The target is a DUF3783 domain-containing protein from Clostridium, and the sequence used here may represent one domain of it.

Target sequence: MVDKKVLLAYGLANKDLNILKTFNKEYIIVKDNMIGTKIENLINEVEILPSEKSIPKEKIILINGYSNKEVDVLIKIIRGAMGKRVIIAVITENSNSWTFDYLATEHLIKERDWYKKNNK

The binding site is largely helical, with contributions from a strand and nearby loops. It combines nonpolar side chains, including V71, I75, V90, W114 and Y115, with polar and charged ones, including N68, D72, E111 and N118. The binder is a 125-residue nanobody that meets this surface through its three complementarity-determining regions, CDR1, CDR2 and CDR3.

Starting nanobody: DVQLVESGGGSVQAGGSLRLSCAASGKTYIIRIMGWFRQAPGKEREGVAAGSRSDGSTYYADSVKGRFTVSLDNAENTVYLQMNSLKPEDTALYYCAAKYSSVSVNLAKGLYNYWGQGTQVTVSS

This is the structural model for those sequences.
């Protein structure tokens, strides 16, 4: 089931959520109370675990099940429509066993912030 | 910053082999994934192979599986591409690329942060 073509979206304001709806792609909205759930379970919409955890406010779109060429097209569309501040990543077998909050905090946000700090 | 310098390109006959190298310099500790892309005249740059400095995992384009091997020397901040059984369609400018995100070993060029200048590989029939 890791081959399911789907976008996981977190932290989009109403403007960006309306833009996402125009892409005509399958998507799942990851709500704050879902961030403790494994990525693979979010994708398959099973075993969604309630969570009281929080993560920094970021716009995150995770891409699952698309080819590399399709991902490059999606990146251009997302950045063109929502701007470059949206964190975009691809889900793999290694990352799909992580919880959303772990992926977001320990990899996406931390690694982006470390890159910005060191690339001045 | 980070700089990537490719070497090892050249001309070979079909069926031959070449080994490409790419040395990273500067703030190399921010790089998590290194890989290879290529661009033939009139075509878009496409992914060839990539590897993770973190867990050693690799990813290959279908067109090169079984013929090309990517490997990393983390102590020397260097990525290699061993190209065997070369075909005329492998003719291209080969680019080294790197990214700071460890989340996925992939060949989506839009996710790569650093790029080299390229080294030419020409395979004659």
């Amino acid at each position: 089931m890791v081959d399911k073509k789907v976008l996981l979206a977190y932290g989009l304001a109403n403007k960006d959520l309306n833009i996402l709806k125009t892409f005509n792609k399958e998507y799942i909205i990851v709500k704050d109370n879902m961030i403790g759930t494994k990525i693979e379970n979010l994708i398959n919409e099973v075993e969604i675990l309630p969570s009281e955890k929080s993560i920094p406010k970021e716009k995150i779109i995770l891409i699952n099940g698309y080819s590399n060429k399709e991902v490059d097209v999606l990146i251009k569309i997302i950045r063109g429509a929502m701007g470059k501040r949206v964190i975009i990543a691809v889900i793999t077998e290694n990352s799909n066993s992580w919880t959303f909050d772990y992926l977001a905090t320990e990899h996406l946000i931390k690694e982006r912030d470390w890159y910005k700090k060191n690339n001045k | 910053d980070v700089q990537l310098v490719e070497s090892g390109g050249g001309s070979v006959q079909a069926g031959g082999s070449l080994r490409l190298s790419c040395a990273a310099s500067g703030k190399t500790y921010i790089i998590r994934i290194m890989g290879w892309f290529r661009q033939a005249p009139g075509k878009e740059r496409e992914g060839v192979a990539a590897g993770s400095r973190s867990d050693g995992s690799t990813y290959y384009a279908d067109s090169v599986k079984g013929r090309f091997t990517v490997s990393l020397d983390n102590a020397e901040n260097t990525v290699y591409l061993q190209m065997n059984s070369l075909k005329p369609e492998d003719t291209a400018l080969y680019y080294c690329a790197a990214k700071y995100s460890s989340v996925s070993v992939n060949l989506a060029k839009g996710l790569y942060n650093y790029w080299g200048q390229g080294t030419q590989v020409t395979v004659s029939s």

All structures and binding changes described here are computed predictions, not measurements. Each variant is built on and compared with the current lead, the best design up to that point. Numbering runs sequentially along each chain and follows no antibody scheme.

## Variant 1: Y59L

In the starting design, Y59 of CDR2 forms a hydrogen bond with target N68. When it comes to Y59L, predicted binding gets much worse.

The variant has no reliable placement on the target. Leucine lacks both the hydroxyl and the reach of tyrosine, so losing the link to N68 is a plausible cause.

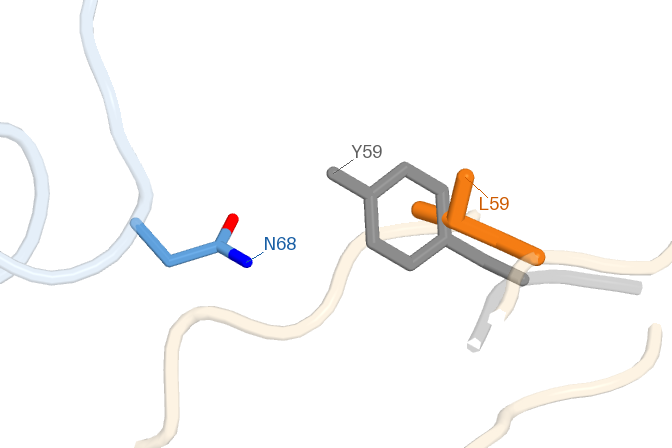
Y59L is shown beside target N68, with the old side chain gray, the new one orange and the target residue blue. In every panel, a dashed line is a polar contact in that particular model; the text counts only contacts that most of the models share.

## Variant 2: K109R and Y114G

Both substitutions lie in CDR3, where K109 makes a backbone hydrogen bond to target D72 and Y114 rests against target Y115. The predicted outcome is a greatly destabilized complex.

No dependable pose emerges. Arginine preserves the positive charge, whereas glycine removes an entire ring and loosens the backbone. Y114G is thus the likelier cause, although the pair cannot establish this.

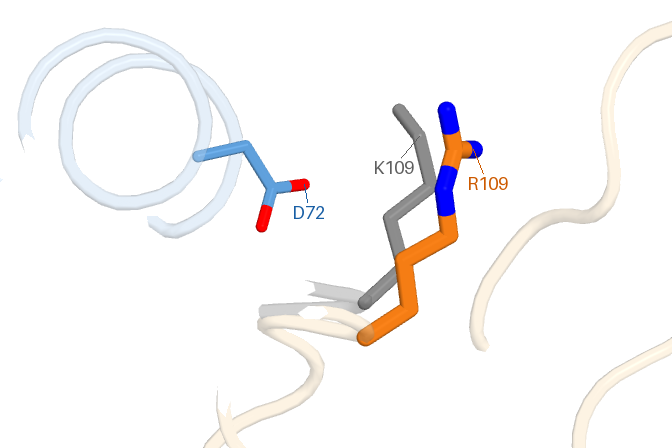
The binder's K109R substitution appears with target D72.

## Variant 3: I30V and Y100N

I30 in CDR1 contacts target W114 and N118, while Y100 in CDR3 lies against target E111, R112 and Y115. The takeaway for I30V with Y100N is that modelled binding deteriorates sharply.

The new contacts are uncertain. Both side chains become smaller, which may leave too little surface against the target helix.

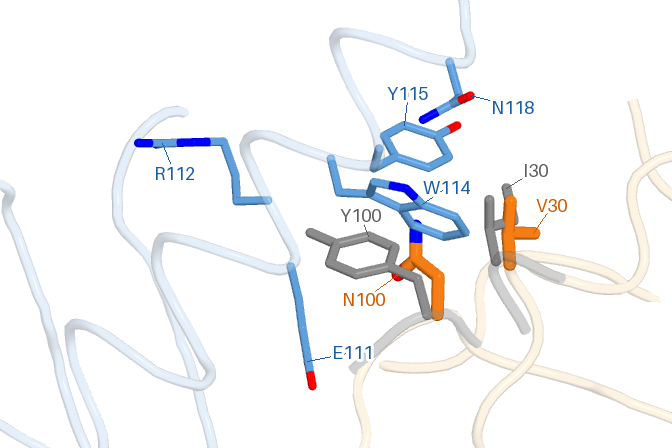
Y100N and I30V are shown with target E111, R112, W114, Y115 and N118.

## Variant 4: Y100M

Here only Y100 changes, with methionine replacing the ring that meets target E111, R112 and Y115. With Y100M, binding is predicted to become much weaker.

The nanobody cannot be placed with confidence. Methionine is large and nonpolar but flexible, which suggests that hydrophobic bulk alone cannot do the work of this tyrosine.

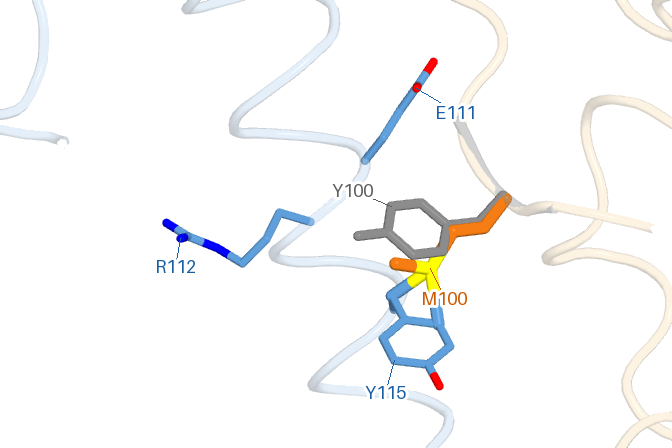
Y100M is drawn alongside target E111, R112 and Y115.

## Variant 5: Y29F and A108P

Y29 in CDR1 lies against target W114 and N118 and hydrogen-bonds to the latter. A108 in CDR3 touches target V71 and makes a backbone hydrogen bond to target N68. The computed outcome of Y29F with A108P is a far less stable complex.

No pose is trustworthy enough to inspect. Proline lacks a backbone amide hydrogen and restricts the chain's shape, so it may disrupt a loop that binds through its backbone.

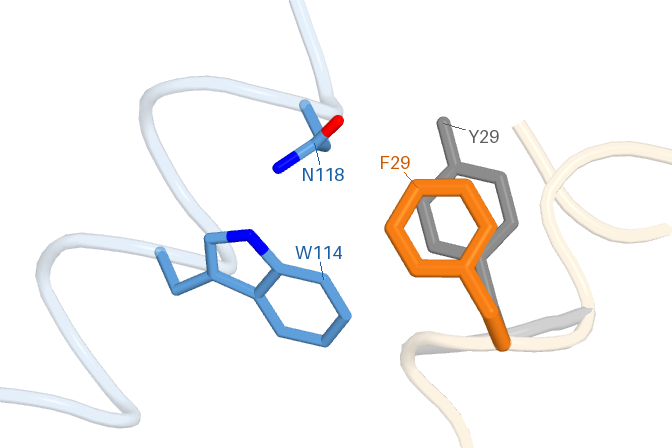
Y29F, laid onto the earlier design's pose, appears with target W114 and N118.

## Variant 6: L107I and K109Y

In CDR3, L107 meets target N68 through packing and a backbone hydrogen bond, and the backbone of K109 bonds to target D72. For L107I with K109Y, the takeaway is that predicted binding deteriorates.

I107 still touches N68 but loses the hydrogen bond, while Y109 keeps its bond and also leans on D72. Elsewhere, binder R32 gains a salt bridge to target E111, and hydrogen bonds form to target V90 and T92. These gains apparently fail to compensate, perhaps because isoleucine branches close to the backbone and alters the loop's fit.

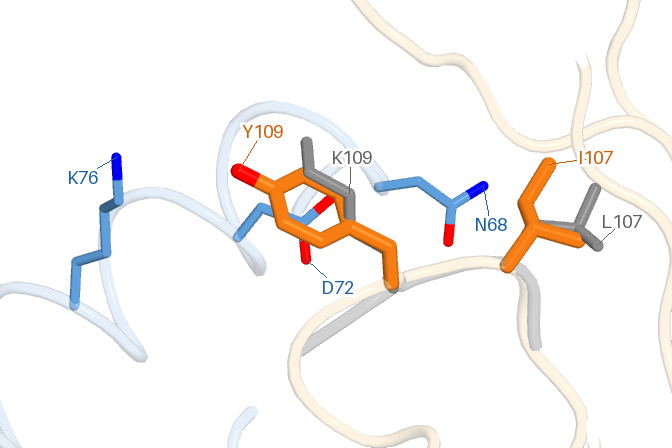
K109Y and L107I are shown with target N68, D72 and K76.

## Variant 7: Y29F

The starting design is still the current lead. Y29F alone removes the hydroxyl from the CDR1 residue that touches target W114 and hydrogen-bonds to target N118. With this substitution, predicted binding gets better.

F29 loses the hydrogen bond but packs against both residues, suggesting that the ring is what matters here. The result also points to A108P as the likely problem in variant 5. This design becomes the current lead.

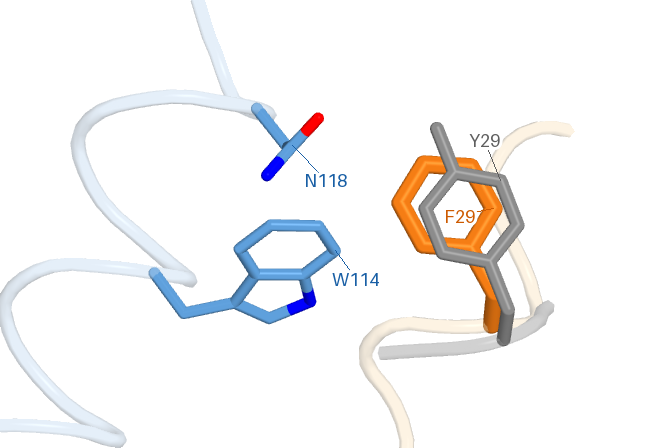
Y29F is pictured next to target W114 and N118.

## Variant 8: Y100F

The same hydroxyl removal is applied to Y100, the CDR3 neighbor of target E111, R112 and Y115. The modelled outcome of Y100F is a strongly destabilized complex.

F100 retains all three contacts, although binder L111 loses its packing against target I88. The local contacts do not explain so large a loss. Even so, the hydroxyl appears valuable here, unlike at binder position 29.

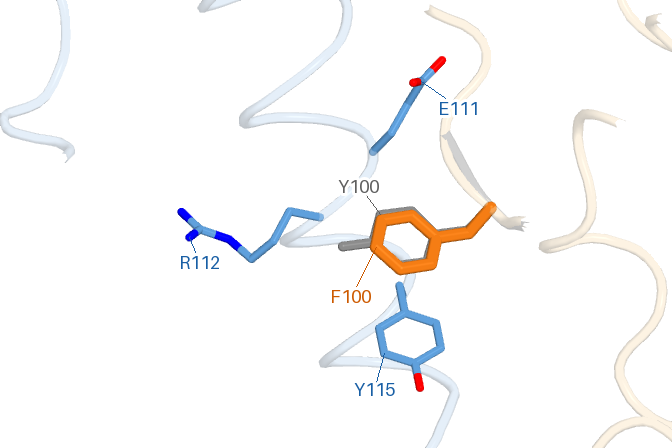
Y100F is shown among target E111, R112 and Y115.

## Variant 9: I30D and D55Y

In the current lead, I30 sits against target W114, Y115 and N118, and D55 in CDR2 hydrogen-bonds to target N94. The takeaway for I30D with D55Y is a steep decline in predicted binding.

Both new residues only graze the target, though binder S104 gains contact with target T92. Aspartate is costly to remove from water and probably suits the aromatic patch poorly, but the lost bond to N94 may also contribute.

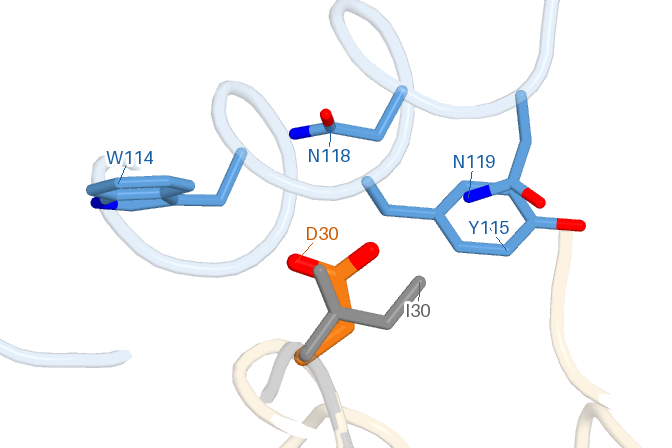
I30D appears with target W114, Y115, N118 and N119.

## Variant 10: D55G and K109S

Binder D55 bonds to target N94, and K109 now holds target D72 through a salt bridge as well as its backbone. When it comes to D55G with K109S, computed binding gets better.

G55 makes no persistent contact. S109 keeps the backbone bond and replaces the salt bridge with a side-chain hydrogen bond, while binder R32 gains packing against target E111. A short hydroxyl side chain may engage D72 with less loss of freedom than lysine, though glycine could also help by relaxing CDR2. Both substitutions are carried forward.

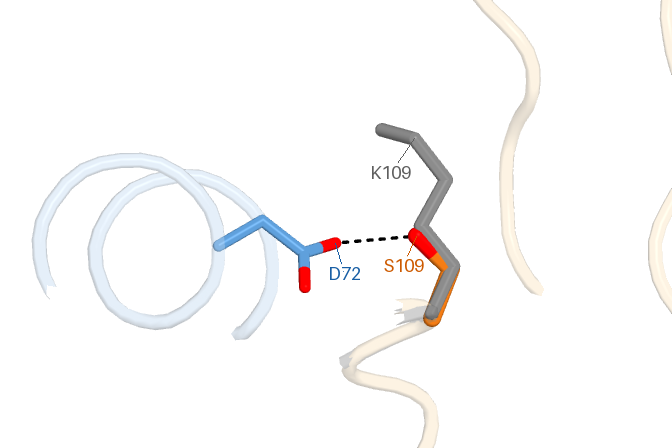
K109S is drawn beside target D72.

## Variant 11: S54R and N113Q

S54 in CDR2 has no lasting contact with the target, and N113 in CDR3 only brushes target Y115. The predicted outcome of S54R with N113Q is a more stable complex.

Q113 now packs against Y115, plausibly because its extra methylene extends its reach. R54 finds no consistent partner, but an indirect contribution cannot be excluded. The current lead takes on both substitutions.

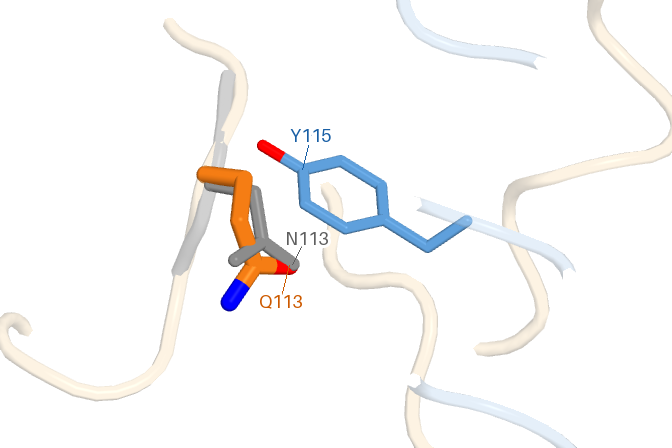
N113Q is shown with target Y115.

## Variant 12: N106F and Q113D

In CDR3, N106 lightly touches target N68 and V90, and Q113 rests on target Y115. The takeaway for N106F with Q113D is that modelled binding deteriorates.

The pose shifts, leaving F106 with a backbone hydrogen bond to target E111 and D113 just within reach of target T92. Binder F29 loses its packing on target W114, L107 its bond to target N68, and L111 its packing on target I88. The rearrangement seems to cost more than it supplies.

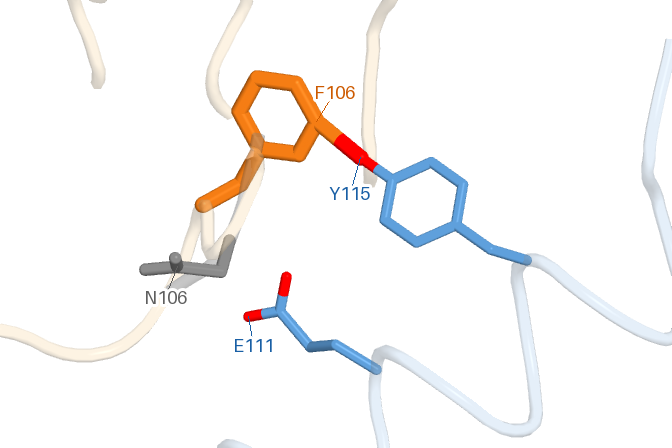
N106F appears with target E111 and Y115, with the old binder laid onto the new pose.

## Variant 13: S109G and Y114R

Binder S109 bonds to target D72 through backbone and side chain, while Y114 lies against target Y115 and hydrogen-bonds to target N119. With S109G and Y114R, predicted binding gets far worse.

G109 keeps only the backbone bond, and R114 has no stable contact. Binder R32 and Y100 also lose their hold on target E111, although S101 gains a bond to it. Either substitution could be responsible, since each removes a side-chain interaction.

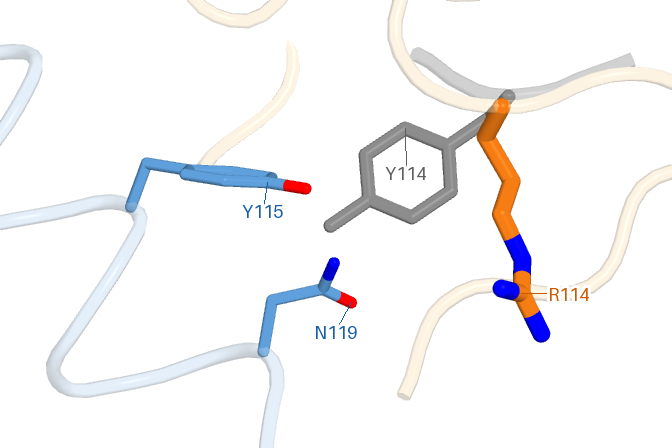
Y114R is pictured with target Y115 and N119.

## Variant 14: A108R

The methyl group of A108 in CDR3 sits against target V71. The computed outcome of A108R is severe destabilization of the complex.

No convincing bound arrangement is found. A long, charged arginine probably cannot fit where alanine meets a nonpolar surface. Together with the proline variant, this suggests a need for a small residue with an ordinary backbone.

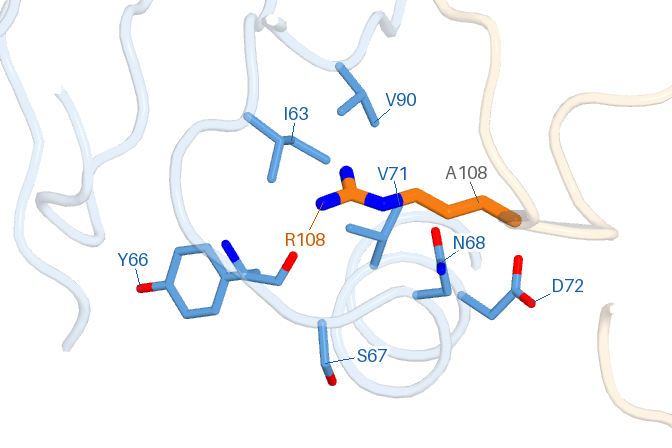
A108R, laid onto the earlier design's pose, is shown with target residues including N68, V71, D72 and V90.

## Variant 15: F29T and S102N

Binder F29 covers target W114 and N118, and S102 in CDR3 hydrogen-bonds to target H107 and E111. The takeaway for F29T with S102N is weaker predicted binding.

T29 scarcely reaches W114, and N102 retains only the backbone bond to E111. The salt bridge from binder R32 to E111 also disappears. Threonine is probably too small to replace the ring, and asparagine may be too long to reproduce serine's geometry.

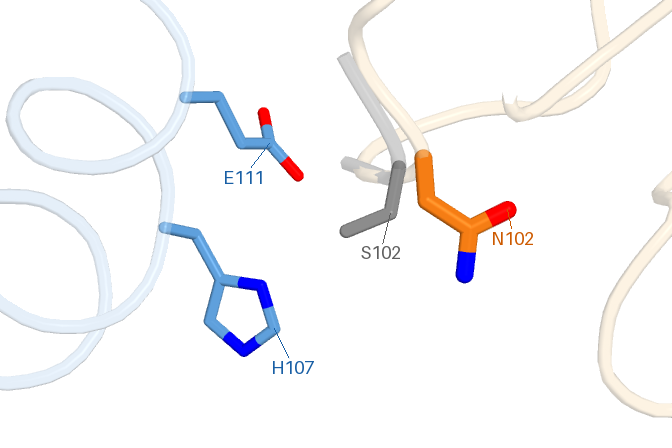
S102N is drawn with target H107 and E111.

## Variant 16: Y100F and S101I

Binder Y100 contacts target E111, R112 and Y115, while the adjacent S101 only skims E111. When it comes to Y100F with S101I, modelled binding gets much worse.

F100 keeps its neighbors and I101 reaches target L108, but binder R32 no longer packs against E111. Since Y100F alone causes a large loss, the simplest reading is that the added nonpolar contact cannot rescue it.

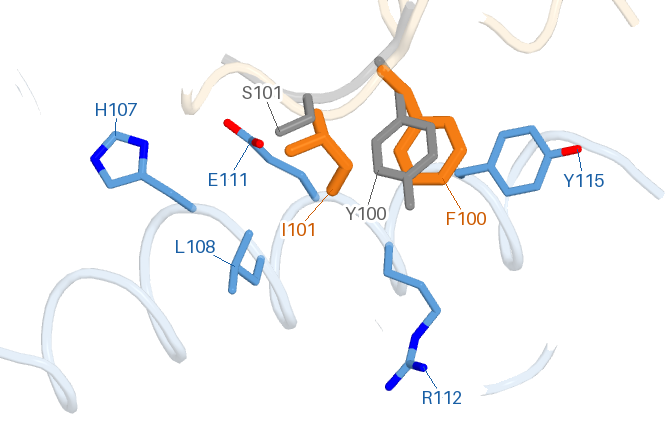
Y100F and S101I appear with target H107, L108, E111, R112 and Y115.

## Variant 17: S109D

Aspartate replaces the CDR3 serine whose backbone and hydroxyl both bond to target D72. The predicted outcome is a much less stable complex.

The binding pose becomes uncertain. Repulsion is the likely reason, because S109D replaces a hydrogen-bond donor with a carboxylate next to the target's own negative charge.

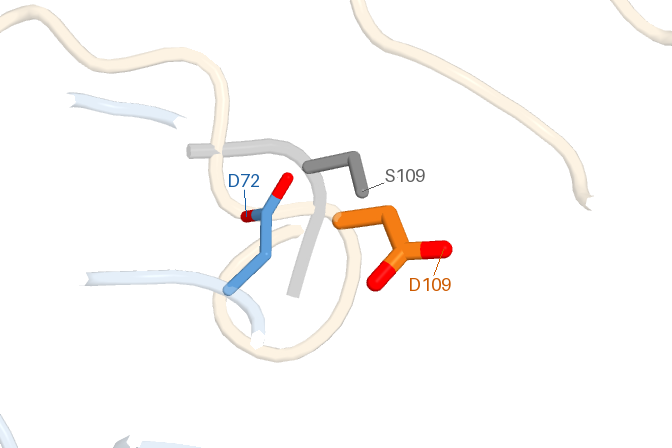
S109D is shown next to target D72.

## Variant 18: S57N and L107E

S57 in CDR2 makes marginal contact with target N94, while L107 in CDR3 packs against target N68 and bonds to it through the backbone. The takeaway for S57N with L107E is that computed binding deteriorates greatly.

No reliable contacts can be assigned. Placing a charge at the packed leucine position seems the likelier cause, but the two effects are not separated.

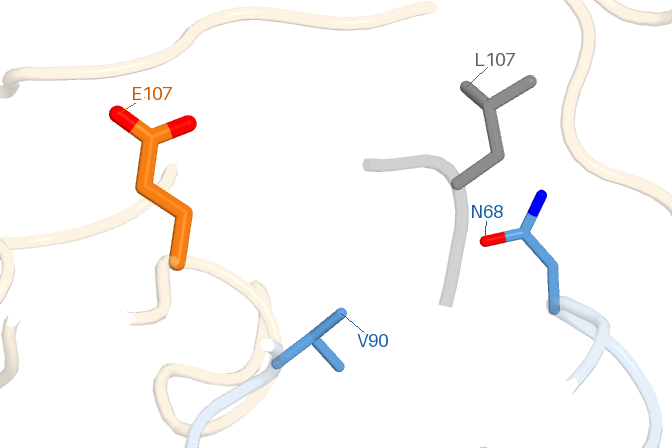
L107E, laid onto the earlier design's pose, appears with target N68 and V90.

## What the target wants from a binder

The best design is variant 11, which carries Y29F, S54R, D55G, K109S and N113Q. Its interface is modelled with confidence, and its predicted binding is far better than that of the starting nanobody.

Final nanobody: DVQLVESGGGSVQAGGSLRLSCAASGKTFIIRIMGWFRQAPGKEREGVAAGSRRGGSTYYADSVKGRFTVSLDNAENTVYLQMNSLKPEDTALYYCAAKYSSVSVNLASGLYQYWGQGTQVTVSS

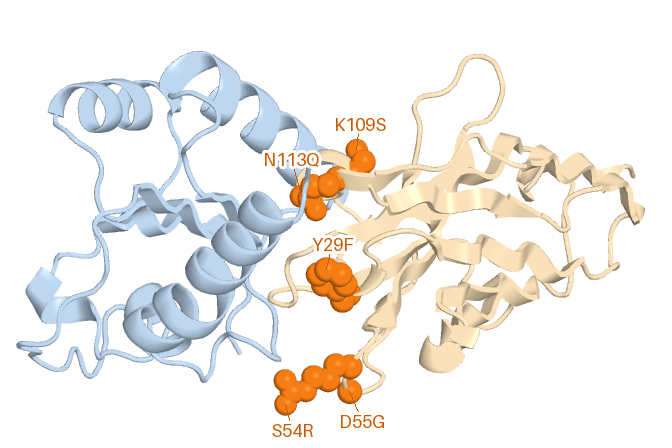
The final complex is shown with the target pale blue, the binder pale orange and the side chains that differ from the start as orange spheres.

Along the target helix bearing E111, W114, Y115 and N118, the predictions favor aromatic and nonpolar packing from binder F29, I30, Y100 and Y114, with Q113 alongside. Phenylalanine is preferred at position 29, whereas tyrosine outperforms every replacement tried at 100. Binder R32 and the small, polar S102 supply partners for target E111, and V103 lies against target L103, H107 and L108.

The other main anchor is binder segment 107 to 111, whose backbone bonds to target N68, D72 and R79. Here the favored design has leucine at 107, a small alanine at 108 and a short hydrogen-bond donor at 109, followed by G110 and an L111 that meets target I75, I88 and V90.

The predictions argue against acidic residues at binder positions 30, 107 and 109, bulk or proline at 108, and loss of the rings at 29, 59, 100 and 114. That advice is firmest for Y59L, Y100M, Y100F, A108R and S109D, each of which is tested alone.